# Fitting a nanobody to a YjgF-like protein from Coleophoma

A surface built from proline, alanine and glycine offers few side chains for hydrogen bonding, leaving a binder to work with shape, nonpolar contact and exposed backbone. That was the problem posed by this site on a YjgF-like protein from Coleophoma, where a proline-rich loop lay near several hydrophobic residues and a lysine. All structures and effects described here were computed, with each design assessed at its predicted interface, and none was measured.

Target sequence: MSLPPSTPSIETFHPAGYPAAPPNMSHVVRAGNMVYTSGQIALDLNGCIPSGFEDQVTVALENLGRCLEAAEAKVSDIVHIRYYIVDFDPTLTTQPHNKYLLKFLNGHRPCCTLVPVPYLAKSEFKFEIEAVAAISV

Starting nanobody: EVQLQASGGGLVQAGGSLRLSCAASRSSSLDYTVGWYRQAPGKQRELVASITGTDNTEYPDSVKGRFAISRDNAENTVYLQMNSLKPEDTAVYYCNTMSVTFDVFWGQGTQVTVSS

A model of the two together, with the target as the first chain:
């Protein structure tokens, strides 16, 4: 039985139905048993961006799910999420993103970081989310 | 604004070859990935090849080894060479660009039909 190489295996994945990634990134990368997604934004499979914030959260979470699926990870494998919100208002008693995020997580409780930001890559984007997952191999 | 023109489709026998062309209105750019896609009736559009401004290429397993994407910067054209064609490769083929700022521009499709 030979030992594995000292350099970890790094694989990139293309989620089904996605357009090609921008030239500076991959949509999702697996290094050994760890999966890293690029930040997922509200660009749907046809290249459209919803104008409403809650629709953007929904599309971004669907995209995150597709990235995880492409790398054979489940939502329950997520160890950390970081998400970015333009125009975040901490004074709201009900945060408009939260019910969609809780539905996506389906009872799973990963590490989380919320980052209010002034802008994302396009002015139309109001929500972005990235994840790190650990899969069983 | 990027303008794309896909061409070169047609009818071909199984096992044959075909070369598609995607003419872009501007020079090759490090800020764009050019992708080729196909969509059969009732199916989701799928990526079949992509090339970056530094000539990094990607292919799904279904076409790897049979399809090859290349770029001619002097002619502002990206090519898709399709070899060993199968009836399941029958689809409308599209090209697009994807920028580092997520601007997506699609070309018109070209029909490829592979007879058994």
């Amino acid at each position: 039985m030979s030992l594995p190489p000292s350099t970890p295996s790094i694989e990139t994945f293309h989620p089904a139905g996605y357009p090609a990634a921008p030239p500076n990134m991959s949509h999702v990368v697996r290094a050994g048993n760890m999966v890293y997604t690029s930040g997922q934004i509200a660009l749907d499979l046809n290249g459209c961006i919803p104008s409403g914030f809650e629709d953007q959260v929904t599309v971004a979470l669907e995209n995150l799910g597709r990235c995880l699926e492409a790398a054979e990870a489940k939502v329950s494998d997520i160890v950390h999420i970081r998400y970015y919100i333009v125009d975040f208002d901490p004074t709201l008693t009900t945060q408009p993103h939260n019910k969609y995020l809780l539905k996506f997580l389906n009872g799973h409780r990963p590490c989380c970081t919320l980052v209010p930001v002034p802008y994302l890559a396009k002015s139309e984007f109001k929500f972005e989310i990235e994840a790190v997952a650990a899969i069983s191999v | 604004e990027v303008q794309l023109q896909a061409s070169g489709g047609g009818l071909v026998q199984a096992g044959g070859s075909l070369r598609l062309s995607c003419a872009a209105s501007r020079s090759s750019s490090l800020d764009y990935t050019v992708g080729w896609y196909r969509q059969a009736p009732g199916k989701q559009r799928e990526l079949v090849a992509s090339i970056t401004g530094t000539d990094n290429t990607e292919y799904p397993d279904s076409v790897k080894g049979r399809f090859a994407i290349s770029r001619d910067n002097a002619e502002n054209t990206v090519y898709l060479q399709m070899n060993s064609l199968k009836p399941e490769d029958t689809a409308v083929y599209y090209c697009n660009t994807m920028s580092v700022t997520f601007d997506v521009f699609w070309g018109q499709g070209t029909q490829v039909t592979v007879s058994s």

Numbering runs sequentially along each chain and follows no antibody scheme. Each round mutated the incumbent, the best nanobody so far, and was compared with it.

## Round 1

The first mutations, both in CDR1, were aspartate 31 to serine and threonine 33 to proline. Asp31 had grazed target Pro23, while Thr33 hydrogen-bonded to the backbone of target Ala21. Predicted binding was much weaker, with no reliable pose. Proline cannot donate a hydrogen bond and restricts the backbone, making it the likelier cause, though neither mutation was tested alone.

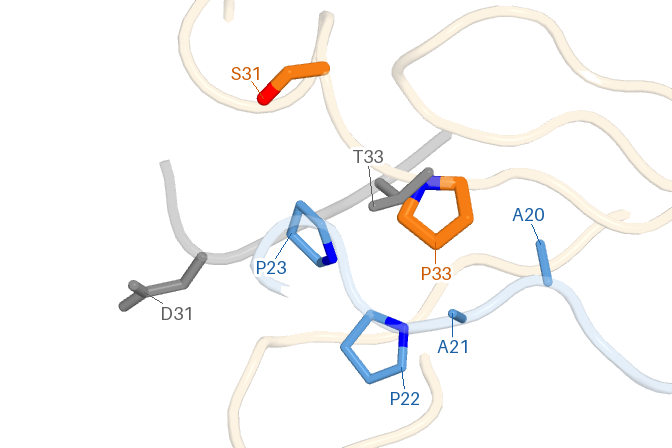
Thr33 to proline and Asp31 to serine near target Ala20 to Pro23, with old side chains gray, new ones orange and target residues blue. In every panel, a dashed line is a polar contact in that particular model; a bond that most other predictions lack is treated as absent in the text.

## Round 2

In CDR2, serine 50 to tyrosine replaced a small residue that brushed target Ala20. Predicted binding weakened sharply, and the complex could not be modelled confidently. The large ring probably lacked room against the target loop.

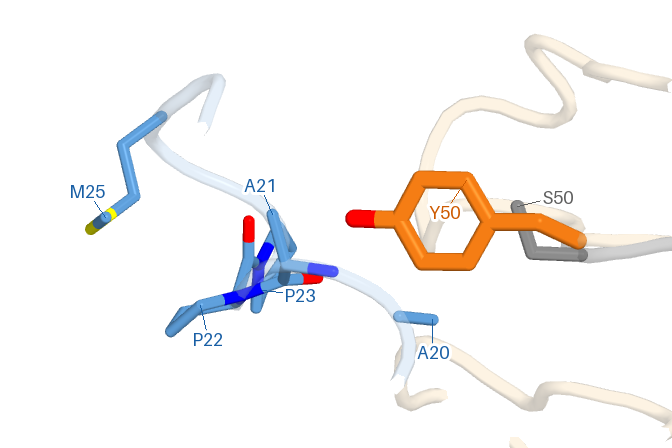
Ser50 to tyrosine, overlaid on the earlier pose, near target Ala20 to Pro23 and Met25.

## Round 3

Phenylalanine 102 to leucine altered a CDR3 residue nestled among target Pro22, Met25, Ile41, Leu43, Ala121 and Phe125. The result was far weaker predicted binding and no dependable pose. Leucine is also hydrophobic, but presumably filled this pocket less completely.

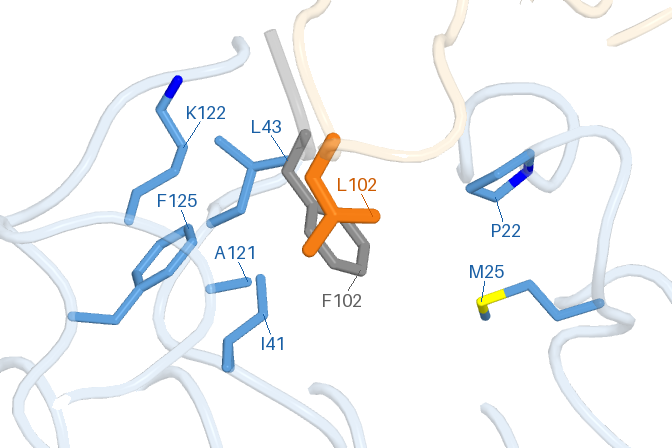
Phe102 to leucine among target Pro22, Met25, Ile41, Leu43, Ala121 and Phe125.

## Round 4

Aspartate 31 to alanine came with asparagine 96 to proline, at the base of CDR3. The old residues had lightly touched target Pro23 and Pro19, respectively. Predicted binding was weaker and the pose uncertain. Proline may have distorted the strand leading into CDR3, although its effect was not isolated.

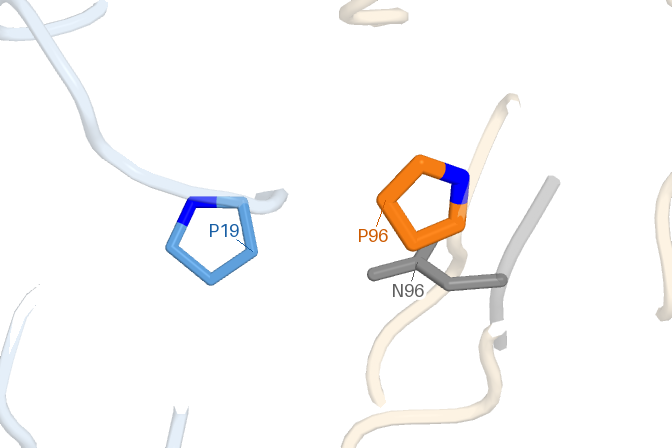
Asn96 to proline beside target Pro19.

## Round 5

Two CDR3 mutations followed, valine 100 to threonine and valine 104 to leucine. Val100 had rested on target Pro23, and Val104 had scarcely reached target Leu43. Predicted binding grew stronger, making this pair part of the incumbent. Thr100 kept Pro23 and added target Asn24, while Leu104 lay against target Pro19 and Gly47. A hydroxyl may have suited the polar asparagine, and a longer side chain may have reached more surface. Either or both could have helped.

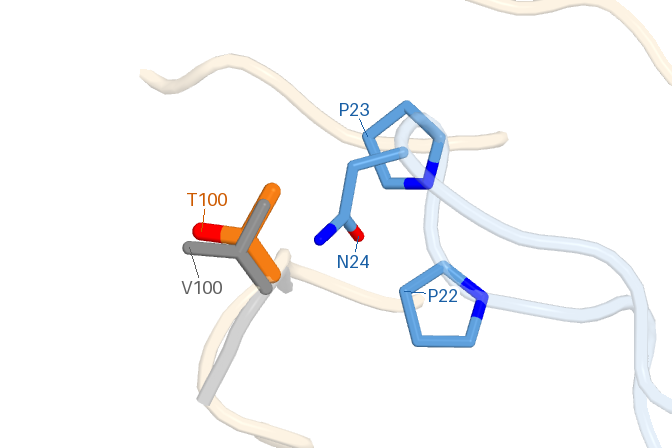
Val100 to threonine near target Pro22, Pro23 and Asn24.

## Round 6

Serine 28 to leucine changed a CDR1 position with no consistent target contact, and threonine 101 to lysine changed a CDR3 position skimming target Lys122. With stronger predicted binding, both were carried forward. Neither gained a contact itself. Instead, binder Met98 and Leu104 met target Leu43, which binder Phe102 left, and binder Trp106 hydrogen-bonded to the backbone of target Leu45. CDR3 may have settled differently, but the contacts did not show which mutation was responsible.

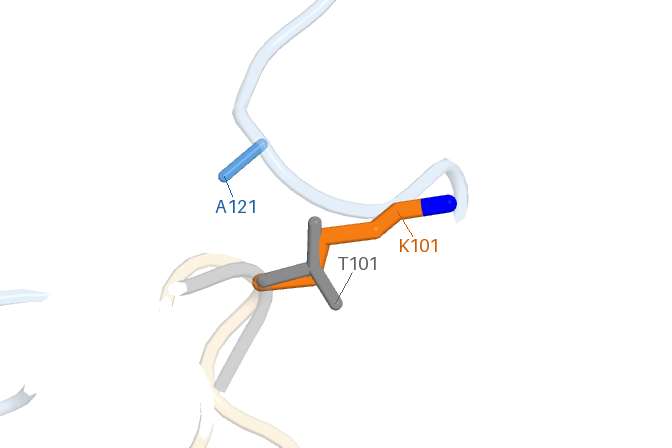
Thr101 to lysine near target Ala121.

## Round 7

Tyrosine 32 to histidine, at the edge of target Pro23, accompanied phenylalanine 102 to tryptophan in the hydrophobic pocket. Predicted binding was about the same, so the incumbent stayed. His32 remained peripheral. Trp102 kept most pocket contacts but traded target Ala121 for His27, while binder Met98 lost target Pro19. The pocket seemed to accept a larger aromatic ring, with no net benefit from this pair.

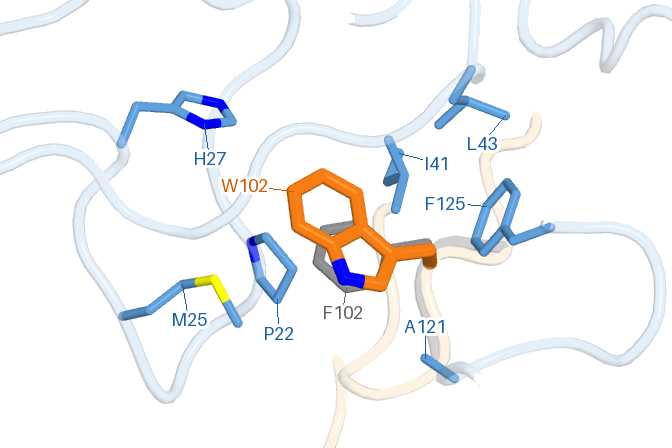
Phe102 to tryptophan among target Pro22, Met25, His27, Ile41 and Phe125.

## Round 8

Serine 99 to asparagine altered a CDR3 residue in faint contact with target Pro22 and Pro23. Predicted binding hardly moved, and the mutation was dropped. Asn99 stayed equally marginal, and a hydrogen bond from binder Glu58 to target His14 disappeared at no evident cost.

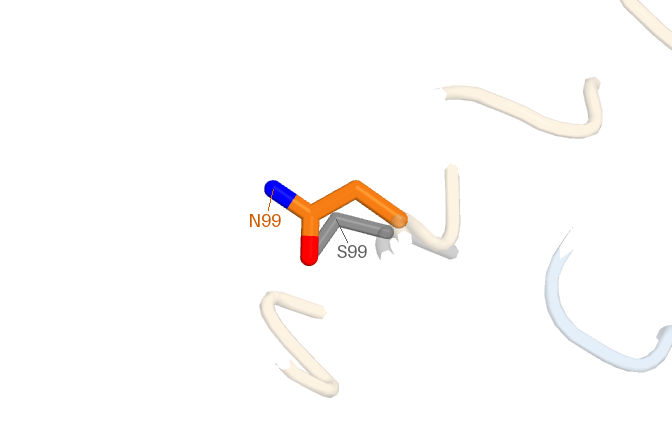
Ser99 to asparagine, with no target residue close enough to draw.

## Round 9

Aspartate 31 to tyrosine revisited the fringe of target Pro23. The incumbent remained, as predicted binding was essentially unchanged. Tyr31 also only grazed the proline, and binder Met98 lost target Pro19. Position 31 apparently needed no charge and gained nothing from a ring.

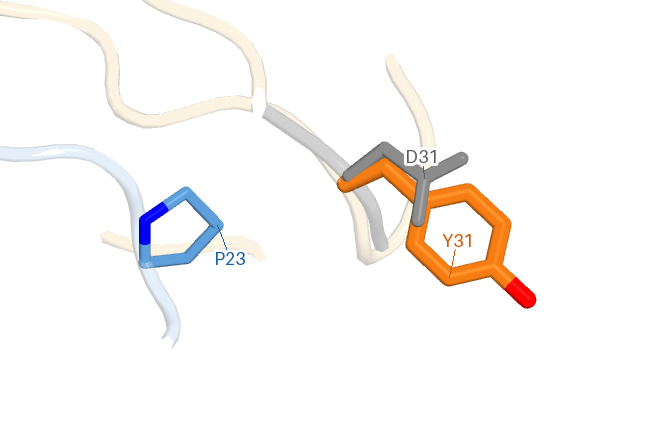
Asp31 to tyrosine near target Pro23.

## Round 10

Asparagine 96 to histidine was paired with lysine 101 to arginine. The old side chains had brushed target Pro19 and Lys122, respectively. Predicted binding came out weaker. Arg101 stayed peripheral, but His96 pressed against target Pro19 and Ala20 and hydrogen-bonded to the Ala20 backbone. Binder Thr33 and Met98 also gained Ala20, and binder Arg45 bonded to the backbone of target Leu45. Meanwhile, binder Met98 and Leu104 lost target Leu43, and binder Glu58 lost its hydrogen bond. The new contacts may have come at the price of a poorer overall fit.

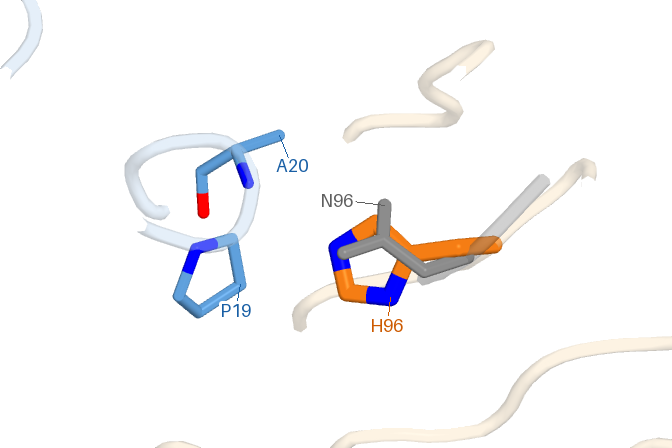
Asn96 to histidine beside target Pro19 and Ala20.

## Round 11

Phenylalanine 102 to asparagine and aspartate 103 to leucine replaced the pocket's occupant and its neighbor, which formed a salt bridge with target Lys122. Predicted binding became far weaker, and no convincing pose emerged. Putting a polar group in a hydrophobic pocket and removing the lysine's partner were both plausible causes.

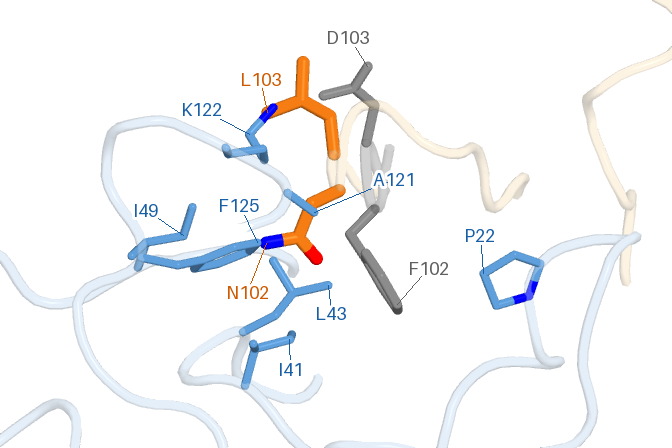
Phe102 to asparagine and Asp103 to leucine, overlaid on the earlier pose, near target Pro22, Ile41, Lys122 and Phe125.

## Round 12

Glutamate 58 to threonine shortened a CDR2 residue that lay against target His14 and hydrogen-bonded to it. Predicted binding held level, leaving the incumbent in place. Thr58 made no lasting contact, suggesting that the hydrogen bond had contributed little, perhaps because water could substitute for it.

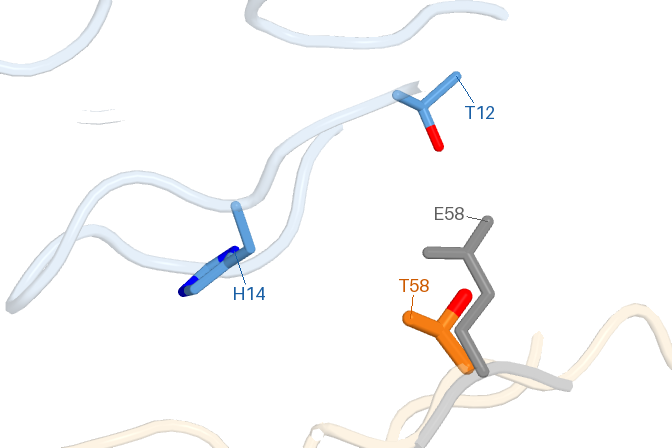
Glu58 to threonine near target Thr12 and His14.

## Round 13

Serine 50 to histidine, beside target Ala20, was combined with phenylalanine 102 to leucine in the pocket. This variant had weaker predicted binding. His50 rested on Ala20, so a modest ring could fit there. Leu102 kept target Pro22, Ile41 and Phe125 but missed Met25 and Ala121, and binder Met98 lost target Pro19. Incomplete pocket filling again seemed likely, although the penalty was milder than in round 3, possibly because of His50 or the mutations adopted since.

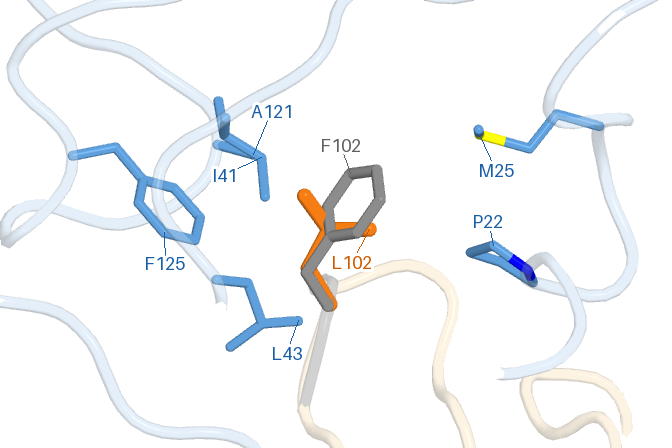
Phe102 to leucine among target Pro22, Met25, Ile41, Ala121 and Phe125.

## Round 14

Methionine 98 to isoleucine changed a CDR3 residue touching target Pro19, Pro22 and Leu43. Predicted binding was stronger, and this became the incumbent. Ile98 retained only Pro22, but binder Phe102 regained target Leu43, binder Leu47 met target Ala20, and binder Trp106 settled against target Leu45. Binder Gln44 lost target Ala16, Leu104 lost target Leu43, and Glu58 lost its hydrogen bond. The shorter, stiffer side chain perhaps let its neighbors seat better.

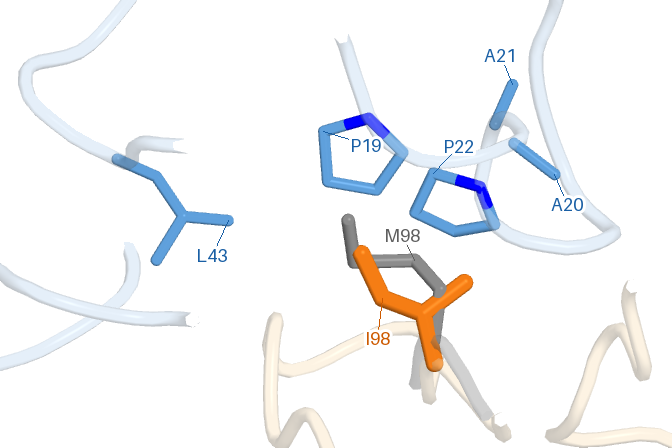
Met98 to isoleucine near target Pro19 to Pro22 and Leu43.

## Round 15

Aspartate 103 to glycine removed the side chain paired with target Lys122. Much weaker predicted binding followed, without a trustworthy pose. This single mutation showed that the position mattered, probably through its salt bridge, though glycine could also have loosened CDR3.

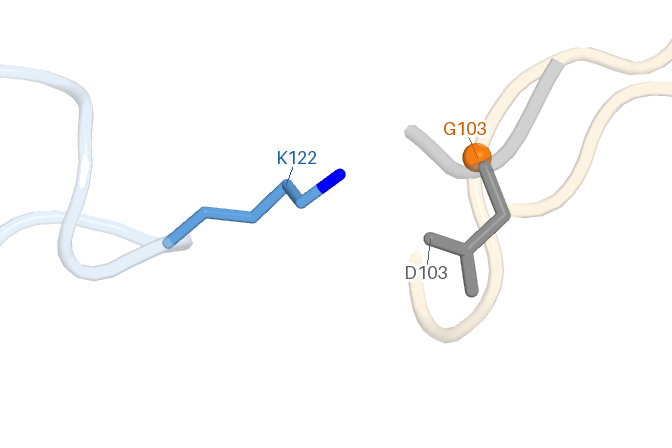
Asp103 to glycine beside target Lys122.

## Round 16

Tyrosine 32 to asparagine was tried with leucine 104 to aspartate. Tyr32 had skimmed target Pro23, whereas Leu104 covered target Pro19, Asn46 and Gly47. Predicted binding weakened greatly, and the pose was unresolved. Burying a charge against this largely nonpolar patch was a likely cost, but Asn32 may have contributed.

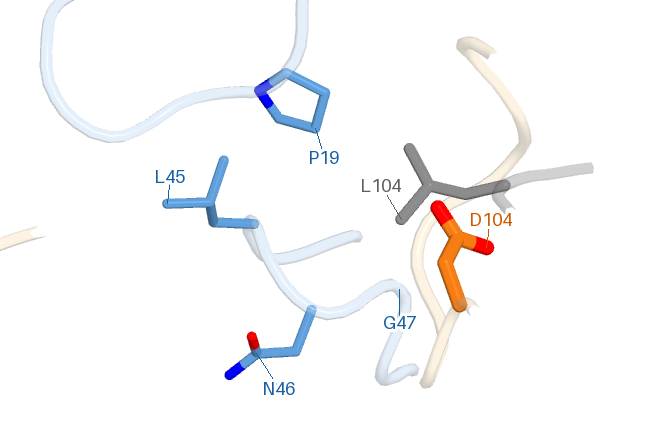
Leu104 to aspartate, overlaid on the earlier pose, near target Pro19 and Leu45 to Gly47.

## Round 17

Glutamate 58 to glycine removed a side chain that by then only brushed target Thr12, Phe13 and His14. Predicted binding was little changed, and the incumbent stood. Gly58 had no stable contact, again suggesting a dispensable side chain.

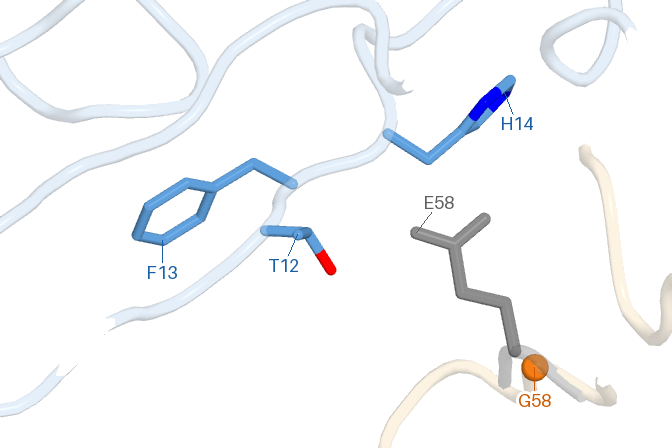
Glu58 to glycine near target Thr12, Phe13 and His14.

## The resulting nanobody

The best design came from round 14 and carried Leu28, Ile98, Thr100, Lys101 and Leu104. Its interface was modelled confidently, and its predicted binding was far stronger than the starting nanobody's.

Final sequence: EVQLQASGGGLVQAGGSLRLSCAASRSLSLDYTVGWYRQAPGKQRELVASITGTDNTEYPDSVKGRFAISRDNAENTVYLQMNSLKPEDTAVYYCNTISTKFDLFWGQGTQVTVSS

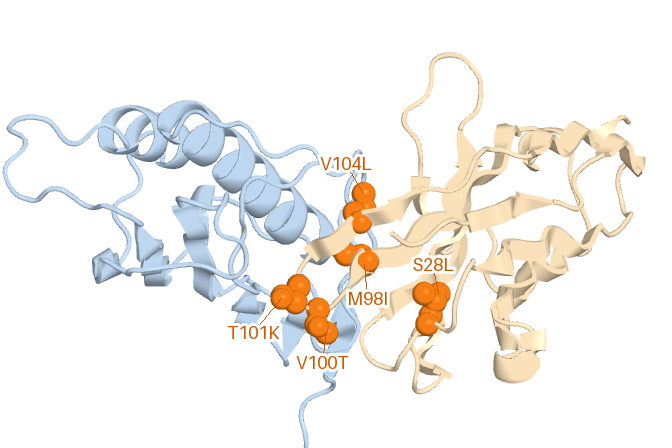
The final complex, with the target pale blue, the nanobody pale orange and the mutated side chains as orange spheres.

## What this target wants

The predictions favored a CDR3 with an aromatic ring at 102, filling the pocket between target Pro22, Met25, Ile41, Leu43, Ala121 and Phe125, and aspartate at 103 facing target Lys122. Around these, they favored compact isoleucine at 98 against target Pro22 and, as a pair, threonine at 100 by target Pro23 and Asn24 with leucine at 104 over target Pro19 and Gly47. Leu28 and Lys101 also helped as a pair, apparently indirectly.

Binder Thr33, Tyr37 and Trp106 hydrogen-bonded to the target backbone, while binder Arg45, Leu47 and Thr52 supplied packing, though only Thr33 among these was ever mutated. Binder positions 31, 58 and 99 tolerated change without gain.

The predictions disfavored tyrosine at 50, leucine at 102 and loss of Asp103. Proline at 33 or 96, His96 with Arg101, asparagine at 102 and aspartate at 104 also appeared best avoided, although each was seen only in a double mutant.